# Fitting a minibinder to a bacterial pyrophosphokinase

The surface this binder covers spans several strands, the neighboring helices and nearby loops of 2-amino-4-hydroxy-6-hydroxymethyldihydropteridine pyrophosphokinase, a folate-pathway enzyme from Bacteroidaceae.

Target sequence: MKTKHRCIICLGSNTESEHHMNWAEEILSDLFPKMRWGEIVETAPEGTETTTSYLNRAAVVETDMGFEDIKILFKDIERKCGRTPEGKQKGIIPLDIDLLVFDMEVIKPADMEKNYVKQALNTLSEQADYTSFTYPSRV

Starting minibinder, 66 residues: SELMKIIAQAFAIVADNGAEQVPGFPLNSPSYQEIRNSFLNGEISMKEFFRLVDEEIEKFLEEQRQ

In silico complex, binder last:
Amino acid sequence: MKTKHRCIICLGSNTESEHHMNWAEEILSDLFPKMRWGEIVETAPEGTETTTSYLNRAAVVETDMGFEDIKILFKDIERKCGRTPEGKQKGIIPLDIDLLVFDMEVIKPADMEKNYVKQALNTLSEQADYTSFTYPSRV
Amino acid sequence: SELMKIIAQAFAIVADNGAEQVPGFPLNSPSYQEIRNSFLNGEISMKEFFRLVDEEIEKFLEEQRQ
């Protein structure tokens, strides 16, 4: 019996960010056929950074992979996208894939308070208001 | 509170997308919307929410077979 997990992830990039976000979408969508992608948002970096646009994107993933295997996979994808310890020291993030929610648990509650996370997650919730129909309240 | 709203809304979209894959399922029905609103208002847990959504879909599919 397969155990299905539902996860919320957030992607980030501040270097060739359009290309890296598109690349990551292709790779992740191939690995996870049941994905729901939010919109790409341009966000300001936390702190005093005023570099080129930082792009973020949230997604929901349904998978039978376990928590630890997902984290290992994401680190491998980040490395294949060109993430290095040297680049990180310079604030260069080709791709960052954060696992925010696993099943019913928030993994990093402090990260969920960050503005860029809220902006990215809102693109998922805005589609919850997509339906234009209003049902009459049923008594 | 704001965080819980964002998480709830994201998972409600997951439920909507899953239900949309069922041809003819009435996303705007009162029963589905009541389940969805109960979750968004914090009245039921996420586990209970998805169970009730799955139950609604199963009921619909059984009606289609009859």

All structures here are computer predictions, and each outcome is calculated from the modelled interface rather than measured. Every variant makes one swap in the reference, meaning the best design so far, and is compared with it.

## 1. p.Ile6Arg

Problem: Ile6, in the binder's first helix, rests against target Lys118 and Leu121. What does arginine do here?

Solution: The swap is predicted to be deleterious, and the starting design remains the reference. The variant cannot be placed reliably on the target, so its contacts are unknown. A charge may be unwelcome in this nonpolar contact.

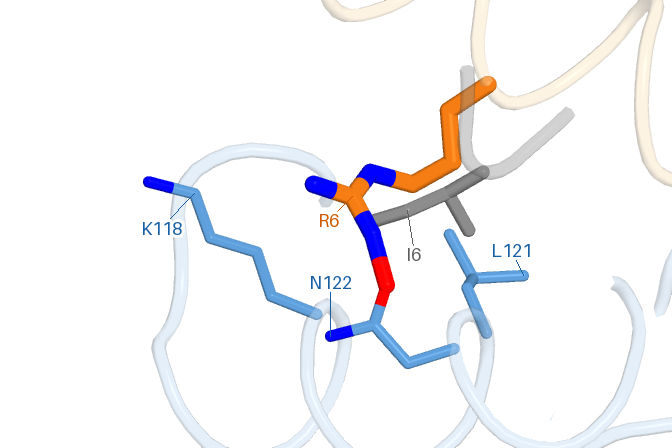
p.Ile6Arg beside target Lys118, Leu121 and Asn122, with the old side chain gray, the new one orange and target residues blue. Here and below, any dashes link polar atoms that lie close in one sampled model; a bond that most other predictions lack is treated as absent in the text.

## 2. p.Asn17Phe

Problem: Further along that helix, binder Asn17 touches only target Arg36. How does phenylalanine compare?

Solution: It is predicted to be strongly beneficial, and this variant becomes the reference. The binder shifts, and the ring meets target Lys34, Met35, Arg36, Val60, Val61 and Glu62. A broad aromatic side chain probably covers these strands better than a small amide, though rearranged contacts earlier in the helix may contribute.

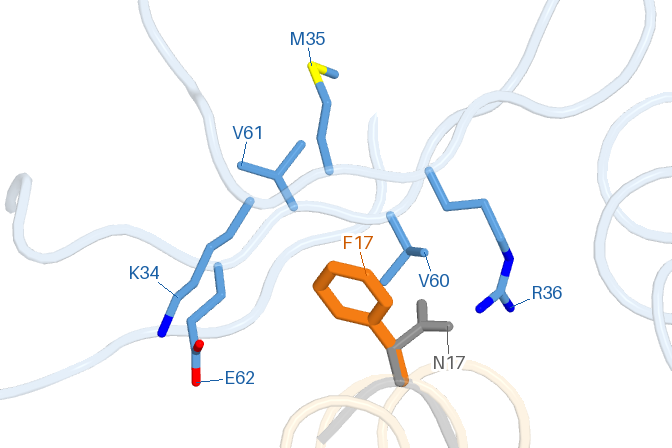
p.Asn17Phe among target Lys34, Met35, Arg36, Val60, Val61 and Glu62, with the old binder overlaid on the new pose.

## 3. p.Asn37Val

Problem: Asn37, in the binder's second helix, has no lasting target contact. Does valine change anything?

Solution: The predicted effect is neutral, so the reference stands. Valine also finds no steady partner, and binder Gln9 loses contact with target Ser125 at no apparent cost.

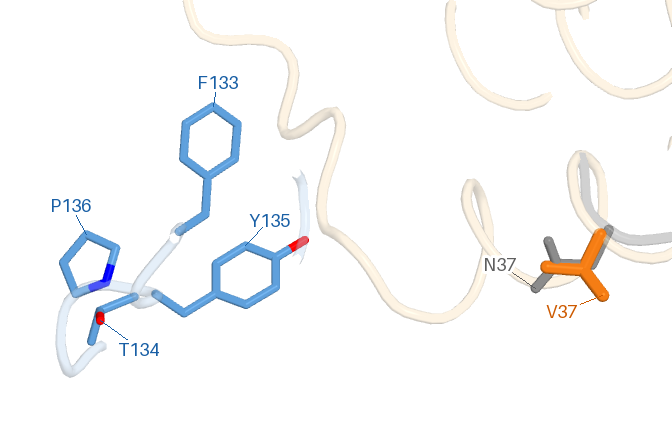
p.Asn37Val near target Phe133, Thr134, Tyr135 and Pro136.

## 4. p.Met46His

Problem: Met46, in the binder's third helix, leans on target Met104. What happens with histidine?

Solution: This swap is predicted to be beneficial and is carried forward. Histidine keeps the contact and adds a hydrogen bond to the backbone of target Met104, the likely source of the gain.

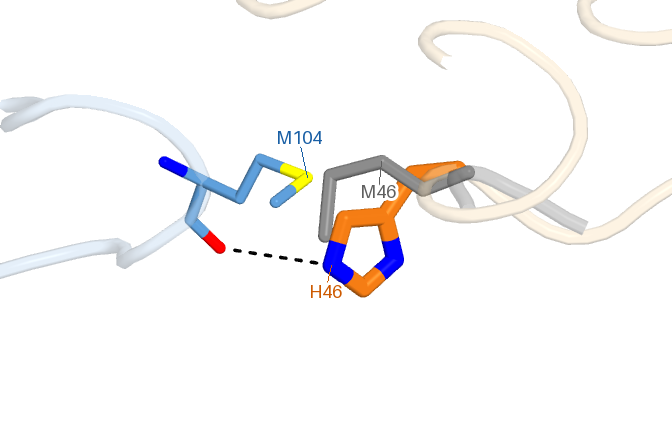
p.Met46His beside target Met104.

## 5. p.Val14Leu

Problem: Binder Val14, in the first helix, sits against target Arg6 and Ile8. How does the longer leucine fare?

Solution: Leucine is predicted to be neutral and is not kept. It adds target Cys7 and Val101 as partners, plus a backbone hydrogen bond to target Arg6. The cost of fitting extra bulk may offset these gains.

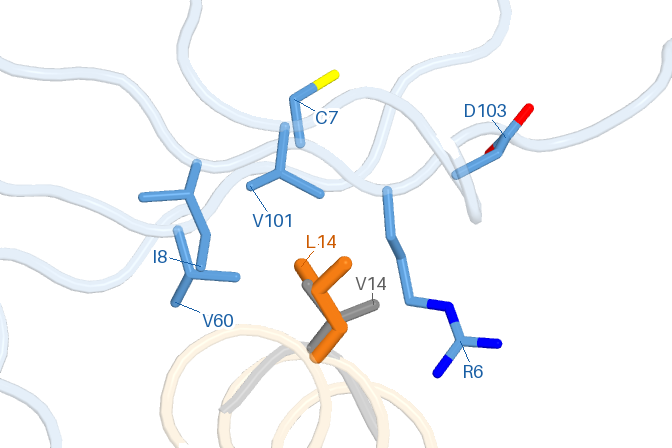
p.Val14Leu among target Arg6, Cys7, Ile8, Val60, Val101 and Asp103.

## 6. p.Arg36Gln

Problem: The binder's own Arg36, in the second helix, makes no consistent target contact in the reference. What follows from glutamine?

Solution: The prediction is strongly deleterious, so arginine stays. Glutamine has no steady partner either, yet the binder moves, and its Leu3, Ile6 and Ile7 leave target Glu113, Met112 and Val106, respectively. The contacts do not explain why it moves.

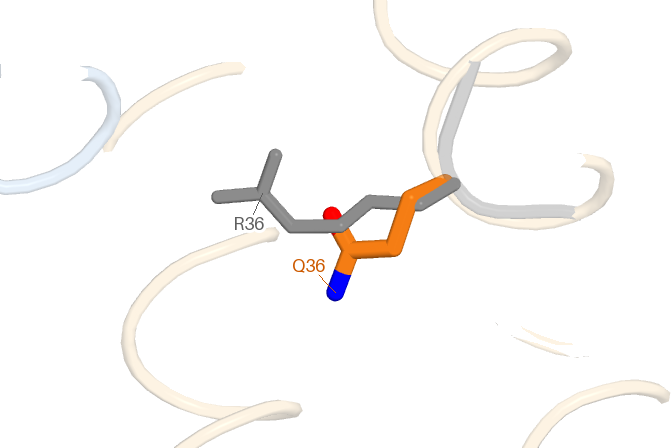
p.Arg36Gln with the old binder overlaid on the new pose and no target residue near enough to draw.

## 7. p.Leu27Ala

Problem: Leu27, in a binder loop, touches target Tyr130. What comes of trimming it to alanine?

Solution: Trimming is predicted to be neutral, leaving the reference unchanged. Alanine loses the contact, which suggests that it contributes little.

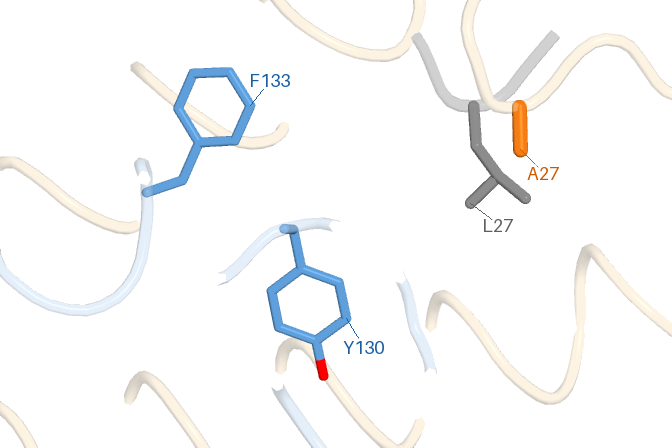
p.Leu27Ala near target Tyr130 and Phe133.

## 8. p.Leu27Ile

Problem: What if binder Leu27, lying against target Tyr130, becomes its isomer isoleucine?

Solution: A neutral effect is predicted, and leucine remains. Despite its equal size, isoleucine holds no steady target contact, again without evident cost.

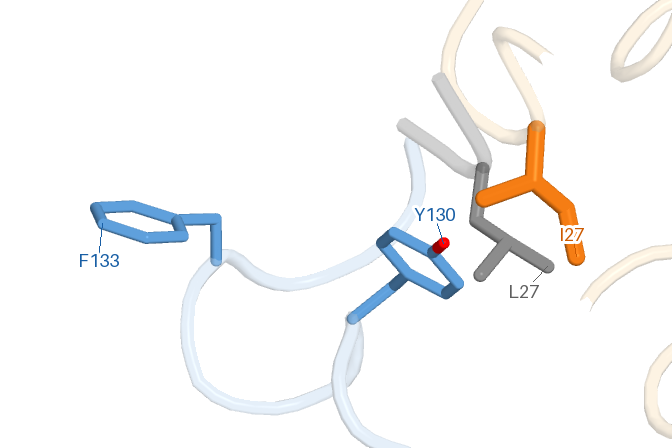
p.Leu27Ile near target Tyr130 and Phe133.

## 9. p.Phe11Met

Problem: Binder Phe11, in the first helix, covers target Val101, Met104 and Val106. How does flexible methionine compare?

Solution: Methionine is predicted to be deleterious and is dropped. It misses target Val106, while binder His46 and Leu3 lose target Met104 and Met112, respectively. The phenyl ring's shape probably both fits this nonpolar patch and steadies other contacts.

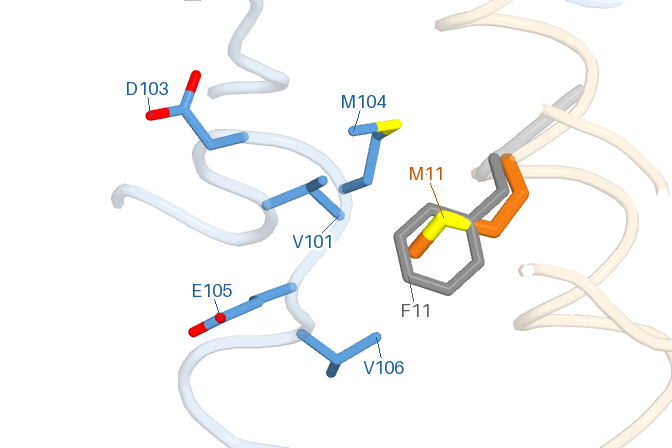
p.Phe11Met beside target Val101, Asp103, Met104, Glu105 and Val106.

## 10. p.Gln9Arg

Problem: Binder Gln9, in the first helix, touches target Leu121 and Ser125 and hydrogen-bonds to target Asn122 and Ser125. What does arginine bring?

Solution: The variant is predicted to be neutral, so glutamine stays. Arginine retains only the hydrogen bond to target Ser125, but binder Ile13 now reaches that serine too, perhaps compensating.

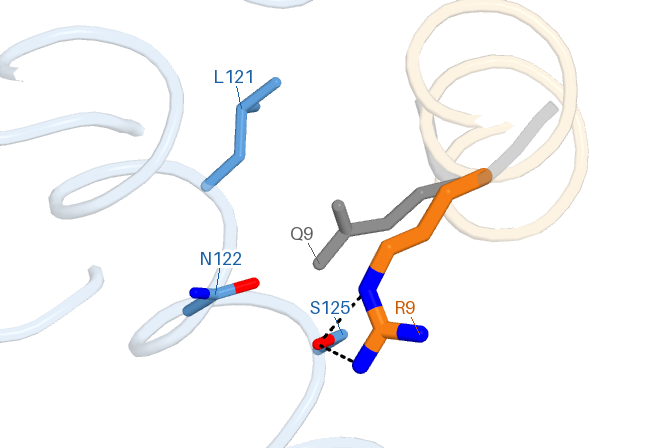
p.Gln9Arg beside target Leu121, Asn122 and Ser125.

## 11. p.Asn28Thr

Problem: Binder loop residue Asn28 rests on target Phe133. How does threonine fare?

Solution: Its predicted effect is neutral, and the reference holds. Threonine makes no lasting target contact, so this loop interaction also seems dispensable.

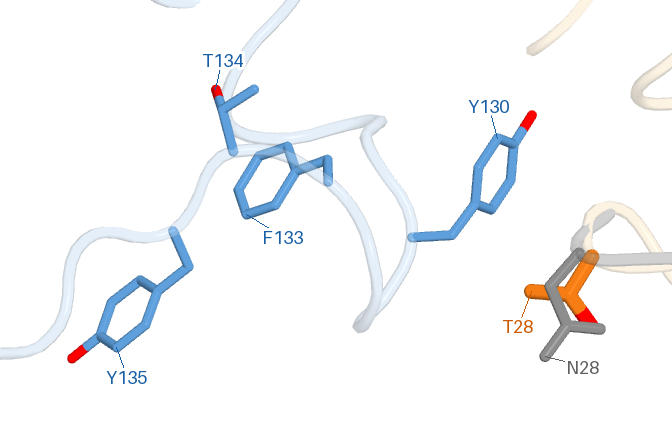
p.Asn28Thr near target Tyr130, Phe133, Thr134 and Tyr135.

## 12. p.Val14Ala

Problem: Binder Val14 contacts target Arg6 and Ile8. What happens when it shrinks to alanine?

Solution: Shrinking it is predicted to be strongly deleterious, and valine is retained. The binder repositions, with alanine against target Arg36 and Val60, and contacts near the start of the first helix rearrange. This position probably needs at least valine's bulk to seat the helix.

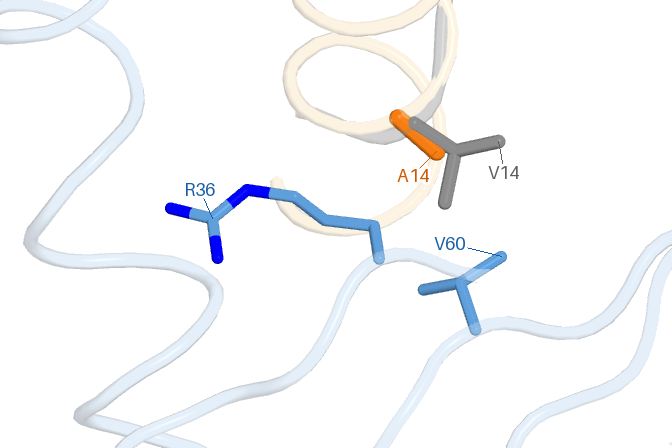
p.Val14Ala beside target Arg36 and Val60, with the old binder overlaid on the new pose.

## 13. p.Phe11Trp

Problem: Binder Phe11 spans target Val101, Met104 and Val106. What does a larger aromatic side chain do?

Solution: Tryptophan is predicted to be deleterious, so phenylalanine stays. It hydrogen-bonds to the backbone of target Met104 but loses target Val101. Binder His46 gives up its own bond to that backbone, and binder Leu3 and Leu27 lose contacts. As with methionine, a mismatch in shape seems likely.

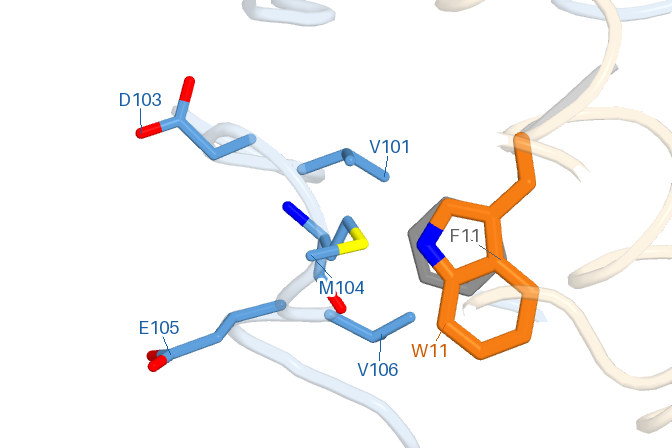
p.Phe11Trp beside target Val101, Asp103, Met104, Glu105 and Val106.

## 14. p.Leu27Val

Problem: How does the shorter valine compare with binder Leu27, which meets target Tyr130?

Solution: The swap is predicted to be neutral and is not adopted. Valine lets go of the tyrosine, as alanine and isoleucine do, reinforcing the impression that little depends on this contact.

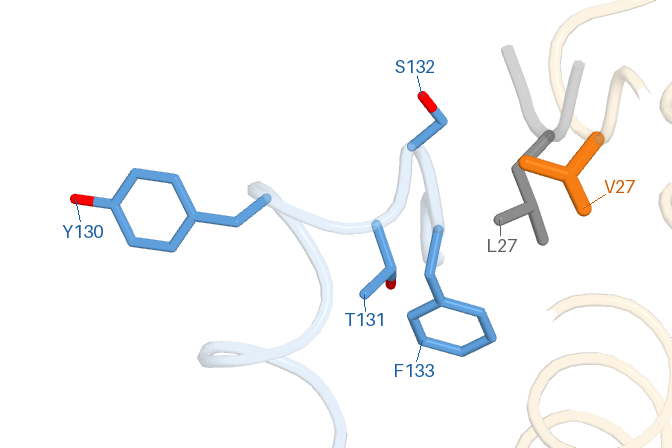
p.Leu27Val near target Tyr130, Thr131, Ser132 and Phe133.

## 15. p.Gly18Gln

Problem: Binder Gly18, in the first helix, only grazes target Arg6. What is the effect of adding a glutamine side chain?

Solution: The addition is predicted to be beneficial and joins the reference. Glutamine lies against target Arg6. That fuller contact may explain the gain, as may glutamine's greater tendency to form a helix.

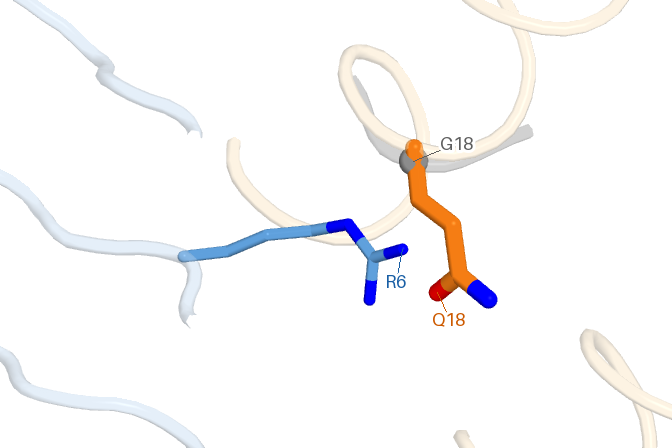
p.Gly18Gln beside target Arg6.

## 16. p.Ala8Arg

Problem: Binder Ala8, also in the first helix, has no regular partner on the target. What does long, charged arginine do there?

Solution: A deleterious effect is predicted, and alanine remains. Arginine just brushes target Met104 while the binder shifts, gaining some contacts and losing others, including the salt bridge from binder Glu2 to target Lys118. The displacement probably costs more than it returns.

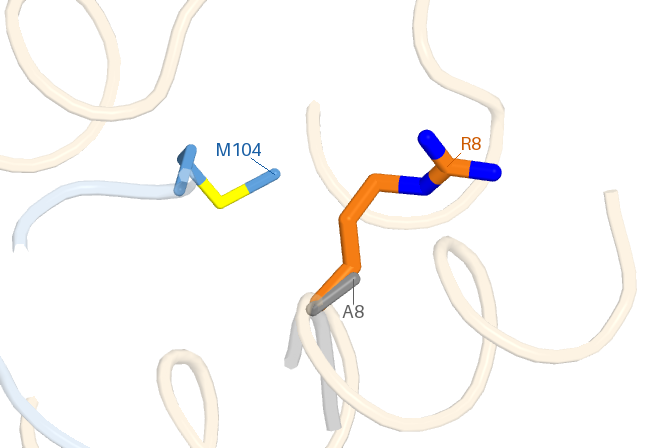
p.Ala8Arg near target Met104, with the old binder overlaid on the new pose.

## 17. p.Ile13Val

Problem: Binder Ile13, in the first helix, sits among target Ile8, Val60, Leu121 and Leu124. What follows from valine, one carbon smaller?

Solution: Valine is predicted to be deleterious and is set aside. It trades target Leu121 for polar Ser125, probably leaving the nonpolar pocket between strands and helix less well filled.

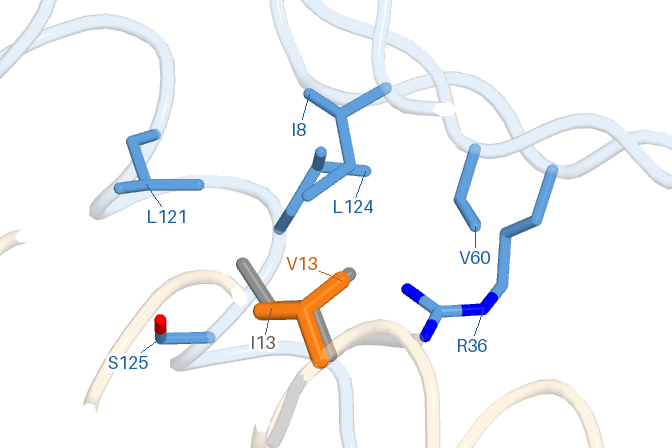
p.Ile13Val among target Ile8, Arg36, Val60, Leu121, Leu124 and Ser125.

## 18. p.Ile13Leu

Problem: Leucine matches binder Ile13 in size but branches differently. How does it fare where isoleucine meets target Ile8, Val60, Leu121 and Leu124?

Solution: It is predicted to be strongly deleterious, so isoleucine stays. Leucine touches only target Leu124 and Ser125, losing the strand side of the pocket. Shape appears to matter here as well as volume.

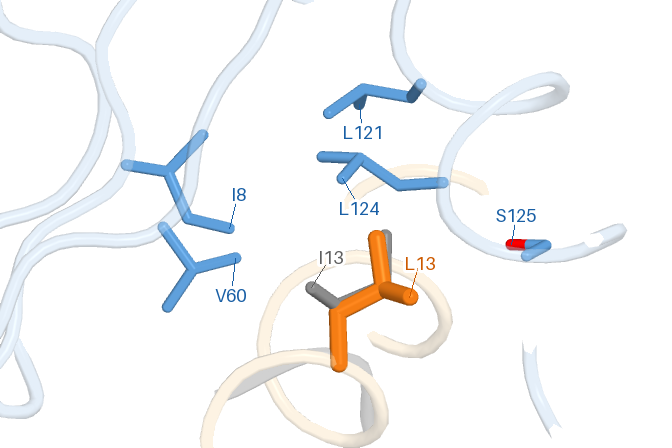
p.Ile13Leu among target Ile8, Val60, Leu121, Leu124 and Ser125.

## What does this target want from a binder?

The best design overall is p.Asn17Phe/p.Gly18Gln/p.Met46His. Together, these swaps are predicted to be strongly beneficial relative to the start, and the interface is modelled with confidence.

Final sequence: SELMKIIAQAFAIVADFQAEQVPGFPLNSPSYQEIRNSFLNGEISHKEFFRLVDEEIEKFLEEQRQ

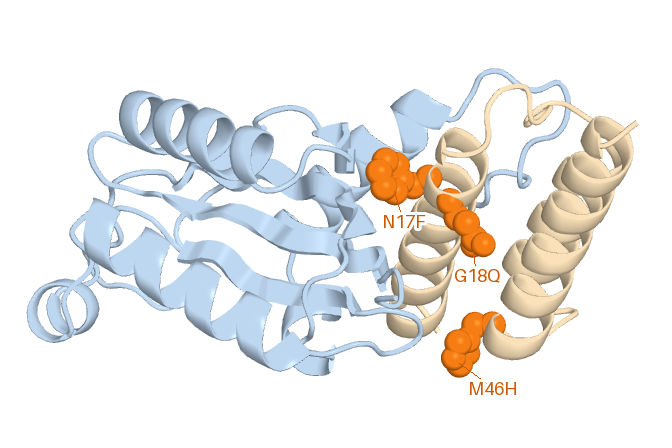
The whole final complex, with the target pale blue, the binder pale orange and side chains that differ from the start as orange spheres.

The predictions favor an interface carried by closely fitted nonpolar side chains on the binder's first helix. Binder Phe11 suits the target patch of Val101, Met104 and Val106, binder Ile13 bridges strands and helix, and binder Phe17 covers the strands around target Arg36 and Val60. Binder position 14 takes valine or leucine. Two polar binder residues are also favored: Gln18 against target Arg6, and His46 hydrogen-bonded to the backbone of target Met104.

Binder positions 9, 27, 28 and 37 tolerate the swaps tried. The predictions argue against arginine at binder position 6 or 8, methionine or tryptophan at 11, and valine at 13. They weigh most heavily against leucine at 13, alanine at 14 and glutamine at 36, where the binder's arginine seems to matter even without a steady target contact.